# Working an antibody along the surface of ImmR

The binder in this study covers a patch of the bacterial HTH-type transcriptional regulator ImmR where several helices meet their connecting loops. The surface mixes acidic and basic side chains with a few hydrophobic ones. The binder is an antibody Fv, made of heavy-chain and light-chain variable domains.

Target: MKYKVKIQELRKEKGLSQQELADKLNISQMMISKYENKSIDPSLERLVEIASILDVSLDELVEFNKIHDKYSKEIKNKW

Starting antibody: VH: QVQLQQPGAELVKPGASVKLSCKASGYFSKFEYIHWVKQRPGHGLEWIGEINPYNGKTNYNEKIQKKATLTADKSSSTAFMQLSSLTSEDSAVYYCARDKFGSGMSVWGAGTTVTVSS VL: DILLTQSPAILSVSPGERVSFSCRASQSVSAQLHWYQQRTNGSPRLLIKYAKRLASGIPSRFSGSGSGTDFTLSINSVESEDIANYYCQQSKKSPWTFGSGTKLEIK

Here is the predicted structure of the unmutated complex.
Amino acid sequence: MKYKVKIQELRKEKGLSQQELADKLNISQMMISKYENKSIDPSLERLVEIASILDVSLDELVEFNKIHDKYSKEIKNKW
Amino acid sequence: QVQLQQPGAELVKPGASVKLSCKASGYFSKFEYIHWVKQRPGHGLEWIGEINPYNGKTNYNEKIQKKATLTADKSSSTAFMQLSSLTSEDSAVYYCARDKFGSGMSVWGAGTTVTVSS
Amino acid sequence: DILLTQSPAILSVSPGERVSFSCRASQSVSAQLHWYQQRTNGSPRLLIKYAKRLASGIPSRFSGSGSGTDFTLSINSVESEDIANYYCQQSKKSPWTFGSGTKLEIK
Repeated sequence: MKYKVKIQELRKEKGLSQQELADKLNISQMMISKYENKSIDPSLERLVEIASILDVSLDELVEFNKIHDKYSKEIKNKW
Repeated sequence: QVQLQQPGAELVKPGASVKLSCKASGYFSKFEYIHWVKQRPGHGLEWIGEINPYNGKTNYNEKIQKKATLTADKSSSTAFMQLSSLTSEDSAVYYCARDKFGSGMSVWGAGTTVTVSS
Repeated sequence: DILLTQSPAILSVSPGERVSFSCRASQSVSAQLHWYQQRTNGSPRLLIKYAKRLASGIPSRFSGSGSGTDFTLSINSVESEDIANYYCQQSKKSPWTFGSGTKLEIK
């Protein structure tokens, strides 16, 4: 299972357009579009900024618990 | 935790100006806005404007006669609002409030009570 | 400007009752609607951000719902410390605007 960055879903939950989120980050709307369609991964600093704007934890932003549960089961089965 | 300190009261004469201060306990980042909100006795809350203290950008409530000038001093972590040409209708409590990333005004000062008396 | 209409102006309830506060926007603010509590002689305190998210340190008896133009703040079991004025505020379109407020009274 690949990690997932839930920028689009959380942005829409907050009622923000791509342009509005881009404005808050002081970047282009095209960059938000690239993050949302996964053509570019955000840097760690950018993830923290996005999580702060969307008022979520990093764990929620990347669906950490879902991925962690899968890896924990796989690790126990192999080791 | 960031706190906002405001003086408690200002007594001023009609026609004068007053400069209200709002001192933050921490430094400003590029994503922070300081908002100013007016509350007349027995009235609700009225947004005056905002300033990003990091870069000095301002946005004012254009539907209200512009009486306010917002400035900030990054080195002292202090935001200011100057009110000019005061009348009795400007007698109110003036709050400053911190908004980070547009997620709501999460920290408020105690407010400055401005009394305009002849 | 986006007008926020809060109704009723006064709510009077007994301790332990559920209460709901209404806020209607003159045009869609999507989910960019926030709720504040202001006790007598106090500063406003952020309760709910983005219509539904509980602010840090706010008791779980508070909740928010709505999107677009119709929003609700709820307290599922009112306590005496909840006596205050409650304001909605939108951040969708400048100038930012507040509702006229609803006063909560305890019988």

All structures and binding outcomes here are computational predictions, with no experimental measurements behind them. Residues are numbered sequentially along each chain, not by an antibody numbering scheme.

At the start, heavy-chain F31 rests against target L25 and E49, and heavy-chain F101 against target S52 and I53. Light-chain S30, A31, Q32 and Y50 gather around target K14 and G15. The light chain also supplies salt bridges: K49 to target D55, R53 to target E13 and E60, and K92 to target E20.

Each candidate is built on the best design so far, called the reference, and compared with it.

## 1. What do heavy-chain K100R, F101R and M105F do together with light-chain A51T?

Result: Computed binding goes up, and this candidate becomes the reference.

In CDR-H3, heavy-chain K100 had no lasting contact, whereas R100 lies against target S52 and forms a salt bridge with D55. Heavy-chain F101 sat on target S52 and I53; R101 keeps I53, leans on K24 and hydrogen-bonds to the backbone of D23 and K24. Arginine's reach and many hydrogen-bond donors plausibly suit these acidic and backbone oxygens. Heavy-chain 105 and light-chain 51 make no steady contact before or after.

Elsewhere, heavy-chain K30 gains a salt bridge to target E49 and heavy-chain S103 settles against D55, while light-chain Q32 loses its hydrogen bond to E20. With four substitutions at once, none can claim the gain alone.

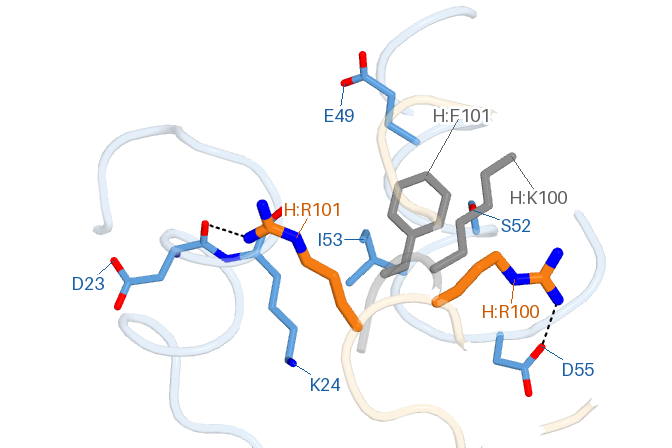
Heavy-chain F101R and K100R near target D23, K24, S52, I53 and D55, with old side chains in gray, new ones in orange and target residues in blue. Throughout, dashed lines are the polar contacts of just the one model drawn; the discussion ignores those that don't recur across predictions.

## 2. How does the antibody fare with heavy-chain K30H and R101E?

Result: The candidate comes out far behind in the prediction, so the reference stays.

Heavy-chain K30, in CDR-H1, paired with target E49, and R101 bonded to the backbone of target D23 and K24. The variant cannot be placed reliably, so its contacts are unknown. Histidine is shorter than lysine and mostly uncharged, and glutamate's side chain cannot donate hydrogen bonds to backbone carbonyls. Either change could be responsible.

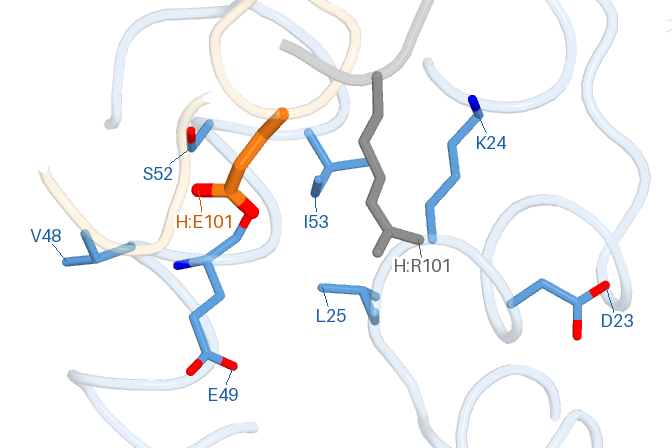
Heavy-chain R101E, laid onto the earlier design's pose, near target D23, K24, S52 and I53.

## 3. What follows from heavy-chain R101Y with light-chain S30H?

Result: This pair is expected to give a much weaker binder and is dropped.

Both original residues engaged the target's backbone: heavy-chain R101 at D23 and K24, and light-chain S30, in CDR-L1, at G15. No dependable binding arrangement emerges with the two rings. They may fit these sites poorly, although the starting design accommodated phenylalanine at heavy-chain 101, so a ring there is not enough to explain the result.

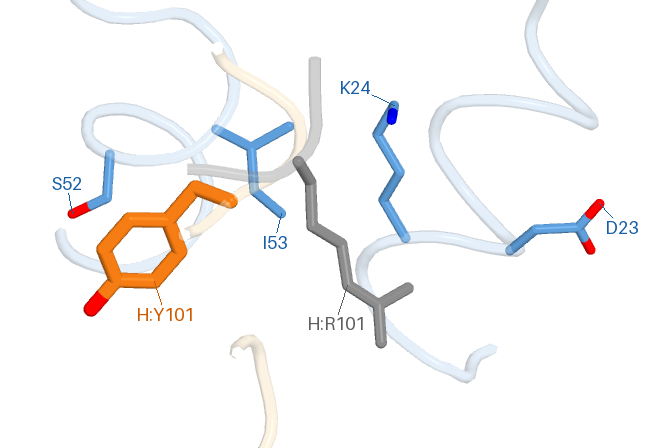
Heavy-chain R101Y beside target D23, K24, S52 and I53.

## 4. What happens with heavy-chain S103E?

Result: Computed binding goes down sharply, and the reference is unchanged.

Heavy-chain S103, in CDR-H3, sat directly against target D55. The glutamate variant's position on the target is uncertain, but this single substitution suggests a simple reading: a longer, negatively charged side chain would crowd and repel the aspartate.

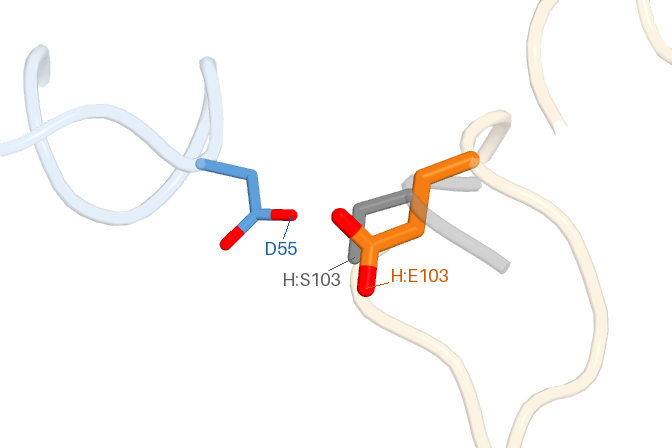
Heavy-chain S103E next to target D55.

## 5. And what about heavy-chain S103T?

Result: The score is essentially level, so serine stays in the reference.

Threonine rests on target D55 just as serine did, while heavy-chain R101 slips off target I53. A small, neutral side chain with a hydroxyl seems to suit this spot, and the extra methyl brings no evident benefit.

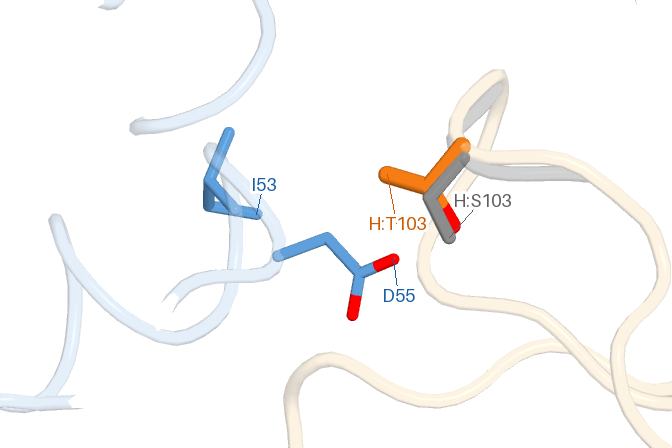
Heavy-chain S103T with target I53 and D55.

## 6. How do heavy-chain S103F and light-chain S30L and Y50I work in combination?

Result: The combination is far inferior by the score and is not kept.

The original residues touched target D55, G15 and K14, respectively, and the prediction no longer settles on a clear complex. Phenylalanine adds bulk beside D55, leucine removes a hydroxyl beside G15, and isoleucine takes away the CDR-L2 ring that lay on K14. Each is a plausible cost, but they cannot be separated here.

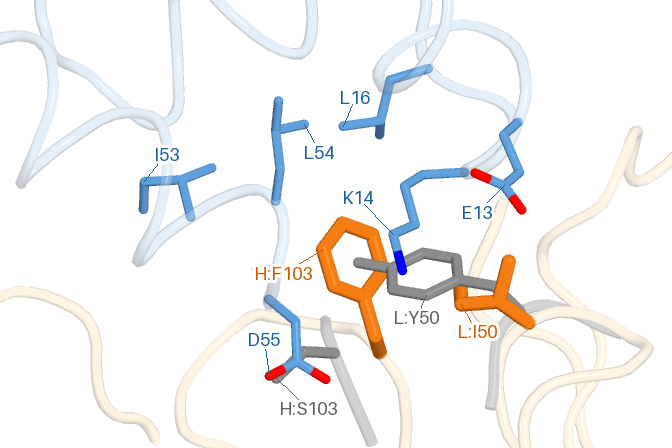
Heavy-chain S103F and light-chain Y50I among target E13, K14, L16, I53 and D55.

## 7. What does light-chain S30T do?

Result: The candidate comes out ahead in the prediction, and light-chain T30 is carried forward.

Like serine, threonine nestles against target G15 and hydrogen-bonds to its backbone. No new contact accounts for the gain, and heavy-chain R101 even loses its packing against target K24 and I53. The added methyl may fit more snugly against the glycine or steady the loop while preserving the hydroxyl.

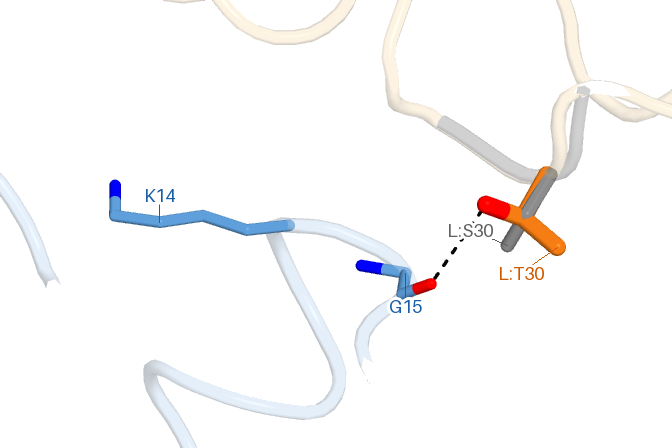
Light-chain S30T beside target K14 and G15.

## 8. What comes of heavy-chain S103T and S106A with light-chain A31M?

Result: The candidate is expected to be a stronger binder, and all three substitutions enter the reference.

In CDR-L1, light-chain A31 reached only target K14, while M31 stretches across E13, K14 and G15. Methionine's flexible, nonpolar chain is well suited to lying along the hydrocarbon parts of charged residues. Heavy-chain 103 still touches target D55, and heavy-chain 106 makes no steady contact in either form.

Since S103T made little difference earlier, the methionine is an attractive explanation, but it is not tested apart from the others.

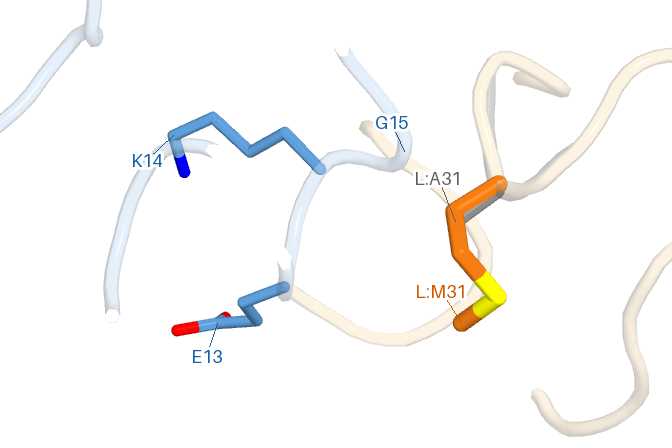
Light-chain A31M with target E13, K14 and G15.

## 9. What is the effect of heavy-chain G102R and T103N plus light-chain R53K and K92R?

Result: Computed binding falls a long way, and the reference holds.

Heavy-chain G102 only grazed target K24, and T103 lay on D55. Light-chain R53, in CDR-L2, bridged target E13 and E60, while K92, in CDR-L3, paired with E20. The variant has no trustworthy bound structure to compare.

Arginine at heavy-chain 102 could stiffen the loop and put positive charge near target K24. The light-chain swaps preserve charge, but lysine may span two carboxylates less well than arginine. The cause remains open.

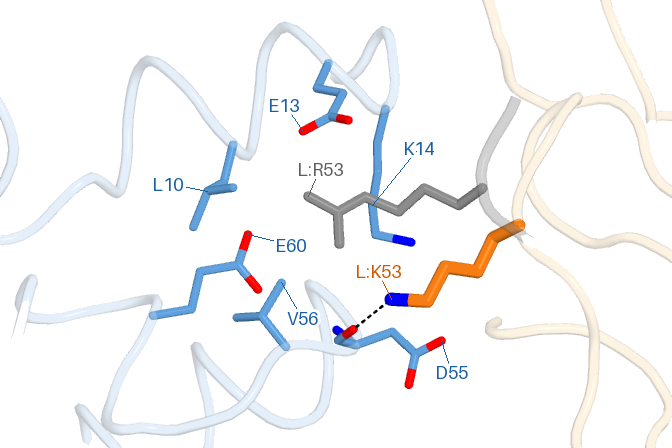
Light-chain R53K near target E13, K14, D55 and E60.

## 10. How does light-chain Y50F compare?

Result: Computed binding hardly moves, and the reference keeps its tyrosine.

Phenylalanine lies against target K14 as tyrosine did. This suggests that the hydroxyl is dispensable and that the ring, a good partner for lysine's long side chain, does the work.

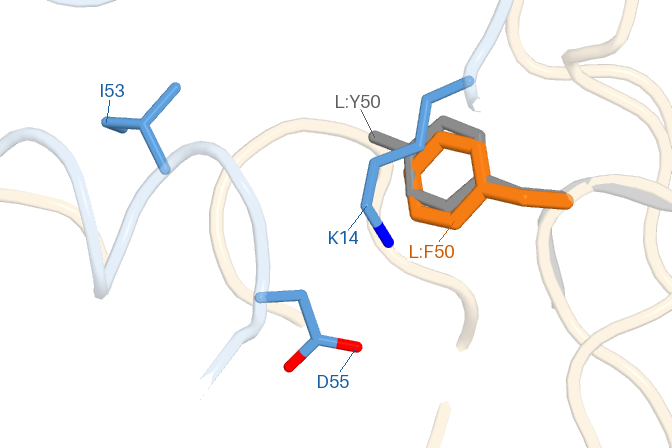
Light-chain Y50F with target K14, I53 and D55.

## 11. What happens with light-chain T30K?

Result: By the score, this candidate is markedly inferior, so threonine remains.

Light-chain T30 held target G15 through close packing and a backbone hydrogen bond. With lysine, the binding mode becomes uncertain. A long side chain probably cannot reproduce that short-range fit, and its positive charge would be near target K14. The histidine and leucine variants fit a preference for small hydroxyl residues too, though both carried other substitutions.

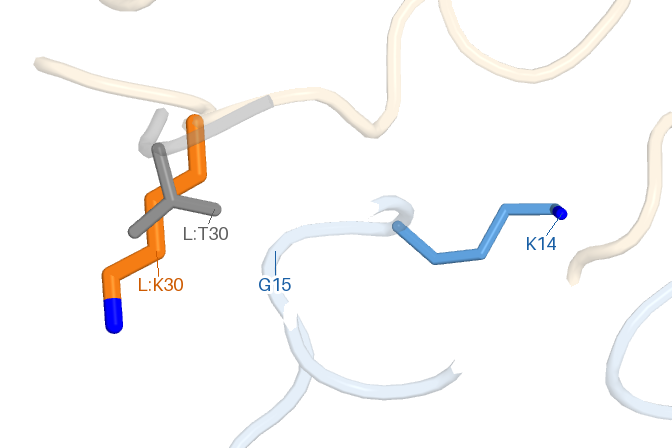
Light-chain T30K next to target K14 and G15.

## 12. What do heavy-chain K30S and F31K do alongside light-chain Y50F and R53G?

Result: A much weaker binder is expected, and none of the four is retained.

Heavy-chain K30 paired with target E49, and F31 covered E49 and I53. Light-chain Y50 lay on target K14, and R53 bridged E13 and E60. The new complex cannot be modelled with confidence.

Y50F was harmless alone, which points toward the other three. Serine and glycine cannot form the old salt bridges, and lysine is probably a poor replacement for a ring against isoleucine.

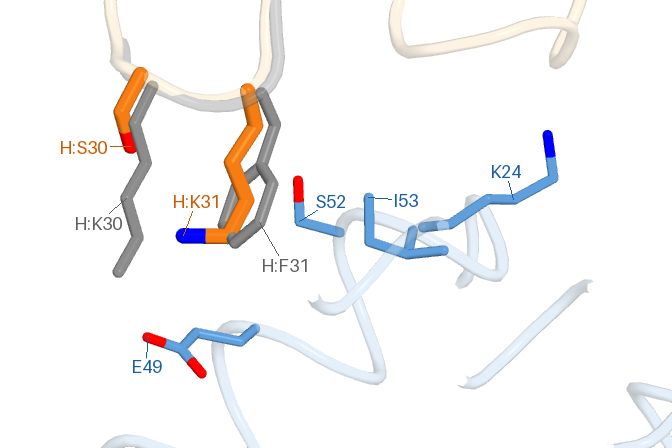
Heavy-chain F31K and K30S, laid onto the earlier design's pose, near target K24, E49, S52 and I53.

## 13. Where do heavy-chain T103D and light-chain Y50W lead?

Result: The prediction puts this candidate far behind the reference, which stays.

The threonine touched target D55 and the tyrosine touched target K14; the variant's contacts cannot be read reliably. Aspartate would set one negative charge against another, echoing S103E. Tryptophan might also be too large, but this pairing cannot show that.

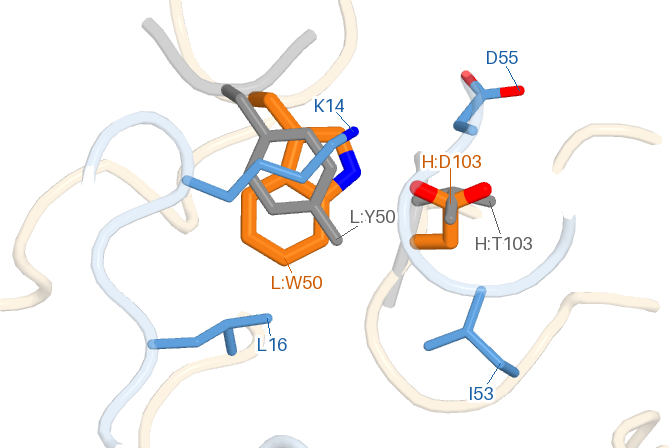
Light-chain Y50W and heavy-chain T103D with target K14, L16, I53 and D55.

## 14. What is the effect of heavy-chain Y33L with light-chain S91Q?

Result: The candidate is superior by the score and becomes the reference.

Neither position, in CDR-H1 and CDR-L3 respectively, touches the target steadily before or after. The one gain is that heavy-chain K30 now packs against target E49, its salt-bridge partner. The substitutions may adjust how the loops are supported, but the contacts say little about why they help.

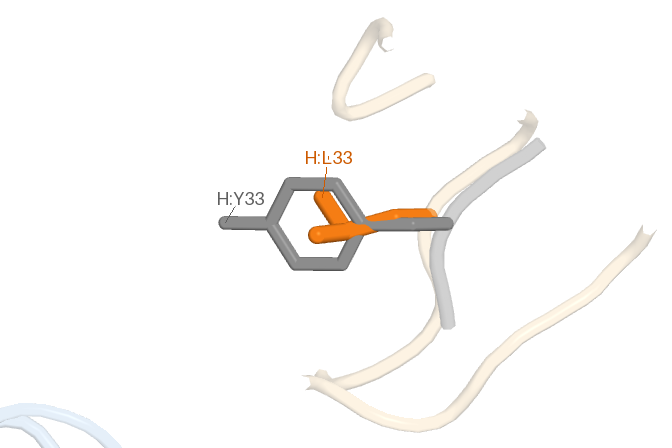
Heavy-chain Y33L, with no target residue close enough to be drawn.

## 15. How does the antibody respond to light-chain Y50N?

Result: Computed binding drops steeply, and tyrosine is kept.

Asparagine still touches target K14, but contacts loosen elsewhere. Heavy-chain R100 loses the hydrogen bonds it makes to target S52 in the reference, and heavy-chain K30 no longer packs against E49. Given that phenylalanine is tolerated, the ring probably helps seat the whole antibody in a way a small polar group cannot.

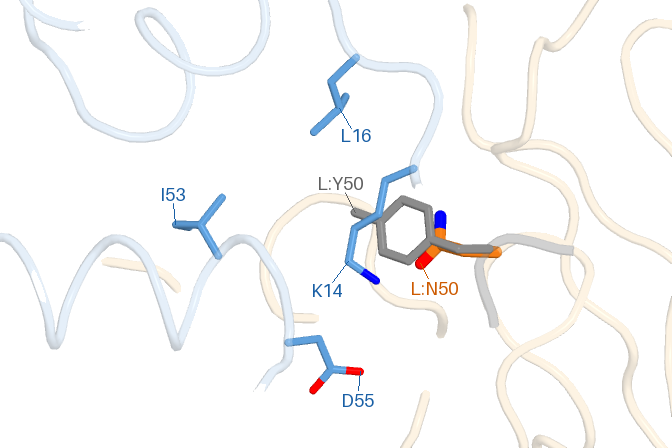
Light-chain Y50N with target K14, L16, I53 and D55.

## 16. What does light-chain S94L do?

Result: The two designs are about even in the prediction, so the reference stands.

This CDR-L3 position makes no lasting target contact as serine or leucine. The added hydrophobic surface apparently finds nothing on the target to cover.

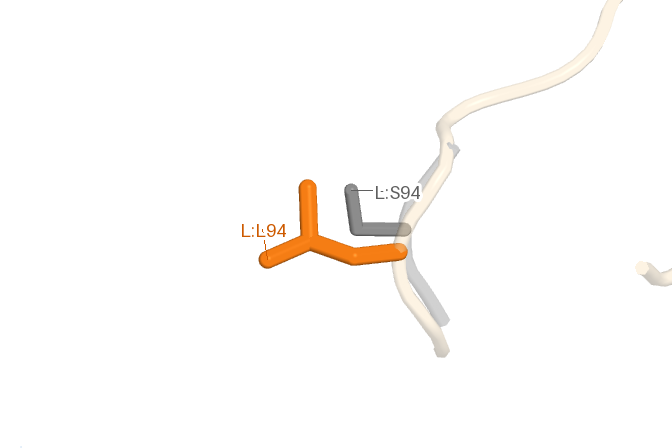
Light-chain S94L, with no target residue near enough to show.

## The resulting design

Candidate 14 is the best overall. It carries heavy-chain Y33L, K100R, F101R, S103T, M105F and S106A, and light-chain S30T, A31M, A51T and S91Q. Its computed binding is far above the starting design's, although the predicted interface is only moderately confident.

Final antibody: VH: QVQLQQPGAELVKPGASVKLSCKASGYFSKFELIHWVKQRPGHGLEWIGEINPYNGKTNYNEKIQKKATLTADKSSSTAFMQLSSLTSEDSAVYYCARDRRGTGFAVWGAGTTVTVSS VL: DILLTQSPAILSVSPGERVSFSCRASQSVTMQLHWYQQRTNGSPRLLIKYTKRLASGIPSRFSGSGSGTDFTLSINSVESEDIANYYCQQQKKSPWTFGSGTKLEIK

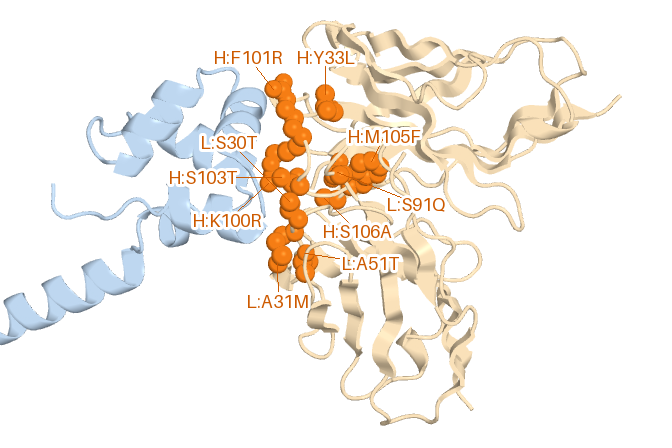
The whole final complex, with the target in pale blue, the binder in pale orange and side chains that differ from the start as orange spheres.

## What this target wants from a binder

The predictions favor positive side chains facing the target's acidic residues: heavy-chain K30 at E49, heavy-chain R100 and light-chain K49 at D55, light-chain R53 at E13 and E60, and light-chain K92 at E20. Hydrogen bonds complete the polar network, from heavy-chain R100 to target S52, heavy-chain R101 to the K24 backbone, and light-chain Q32 to E20 and the G15 backbone. Nonpolar cover comes from heavy-chain F31 over target E49 and I53, and light-chain M31 along E13 to G15. None of these residues is tested in isolation.

Single substitutions give the clearest guidance. The predictions favor a small hydroxyl residue, preferably threonine, at light-chain 30 against target G15; tyrosine or phenylalanine at light-chain 50 against K14; and serine or threonine at heavy-chain 103 against D55. They argue against an acidic side chain beside target D55, a long, positive one at light-chain 30, and a small polar residue in place of the ring on target K14.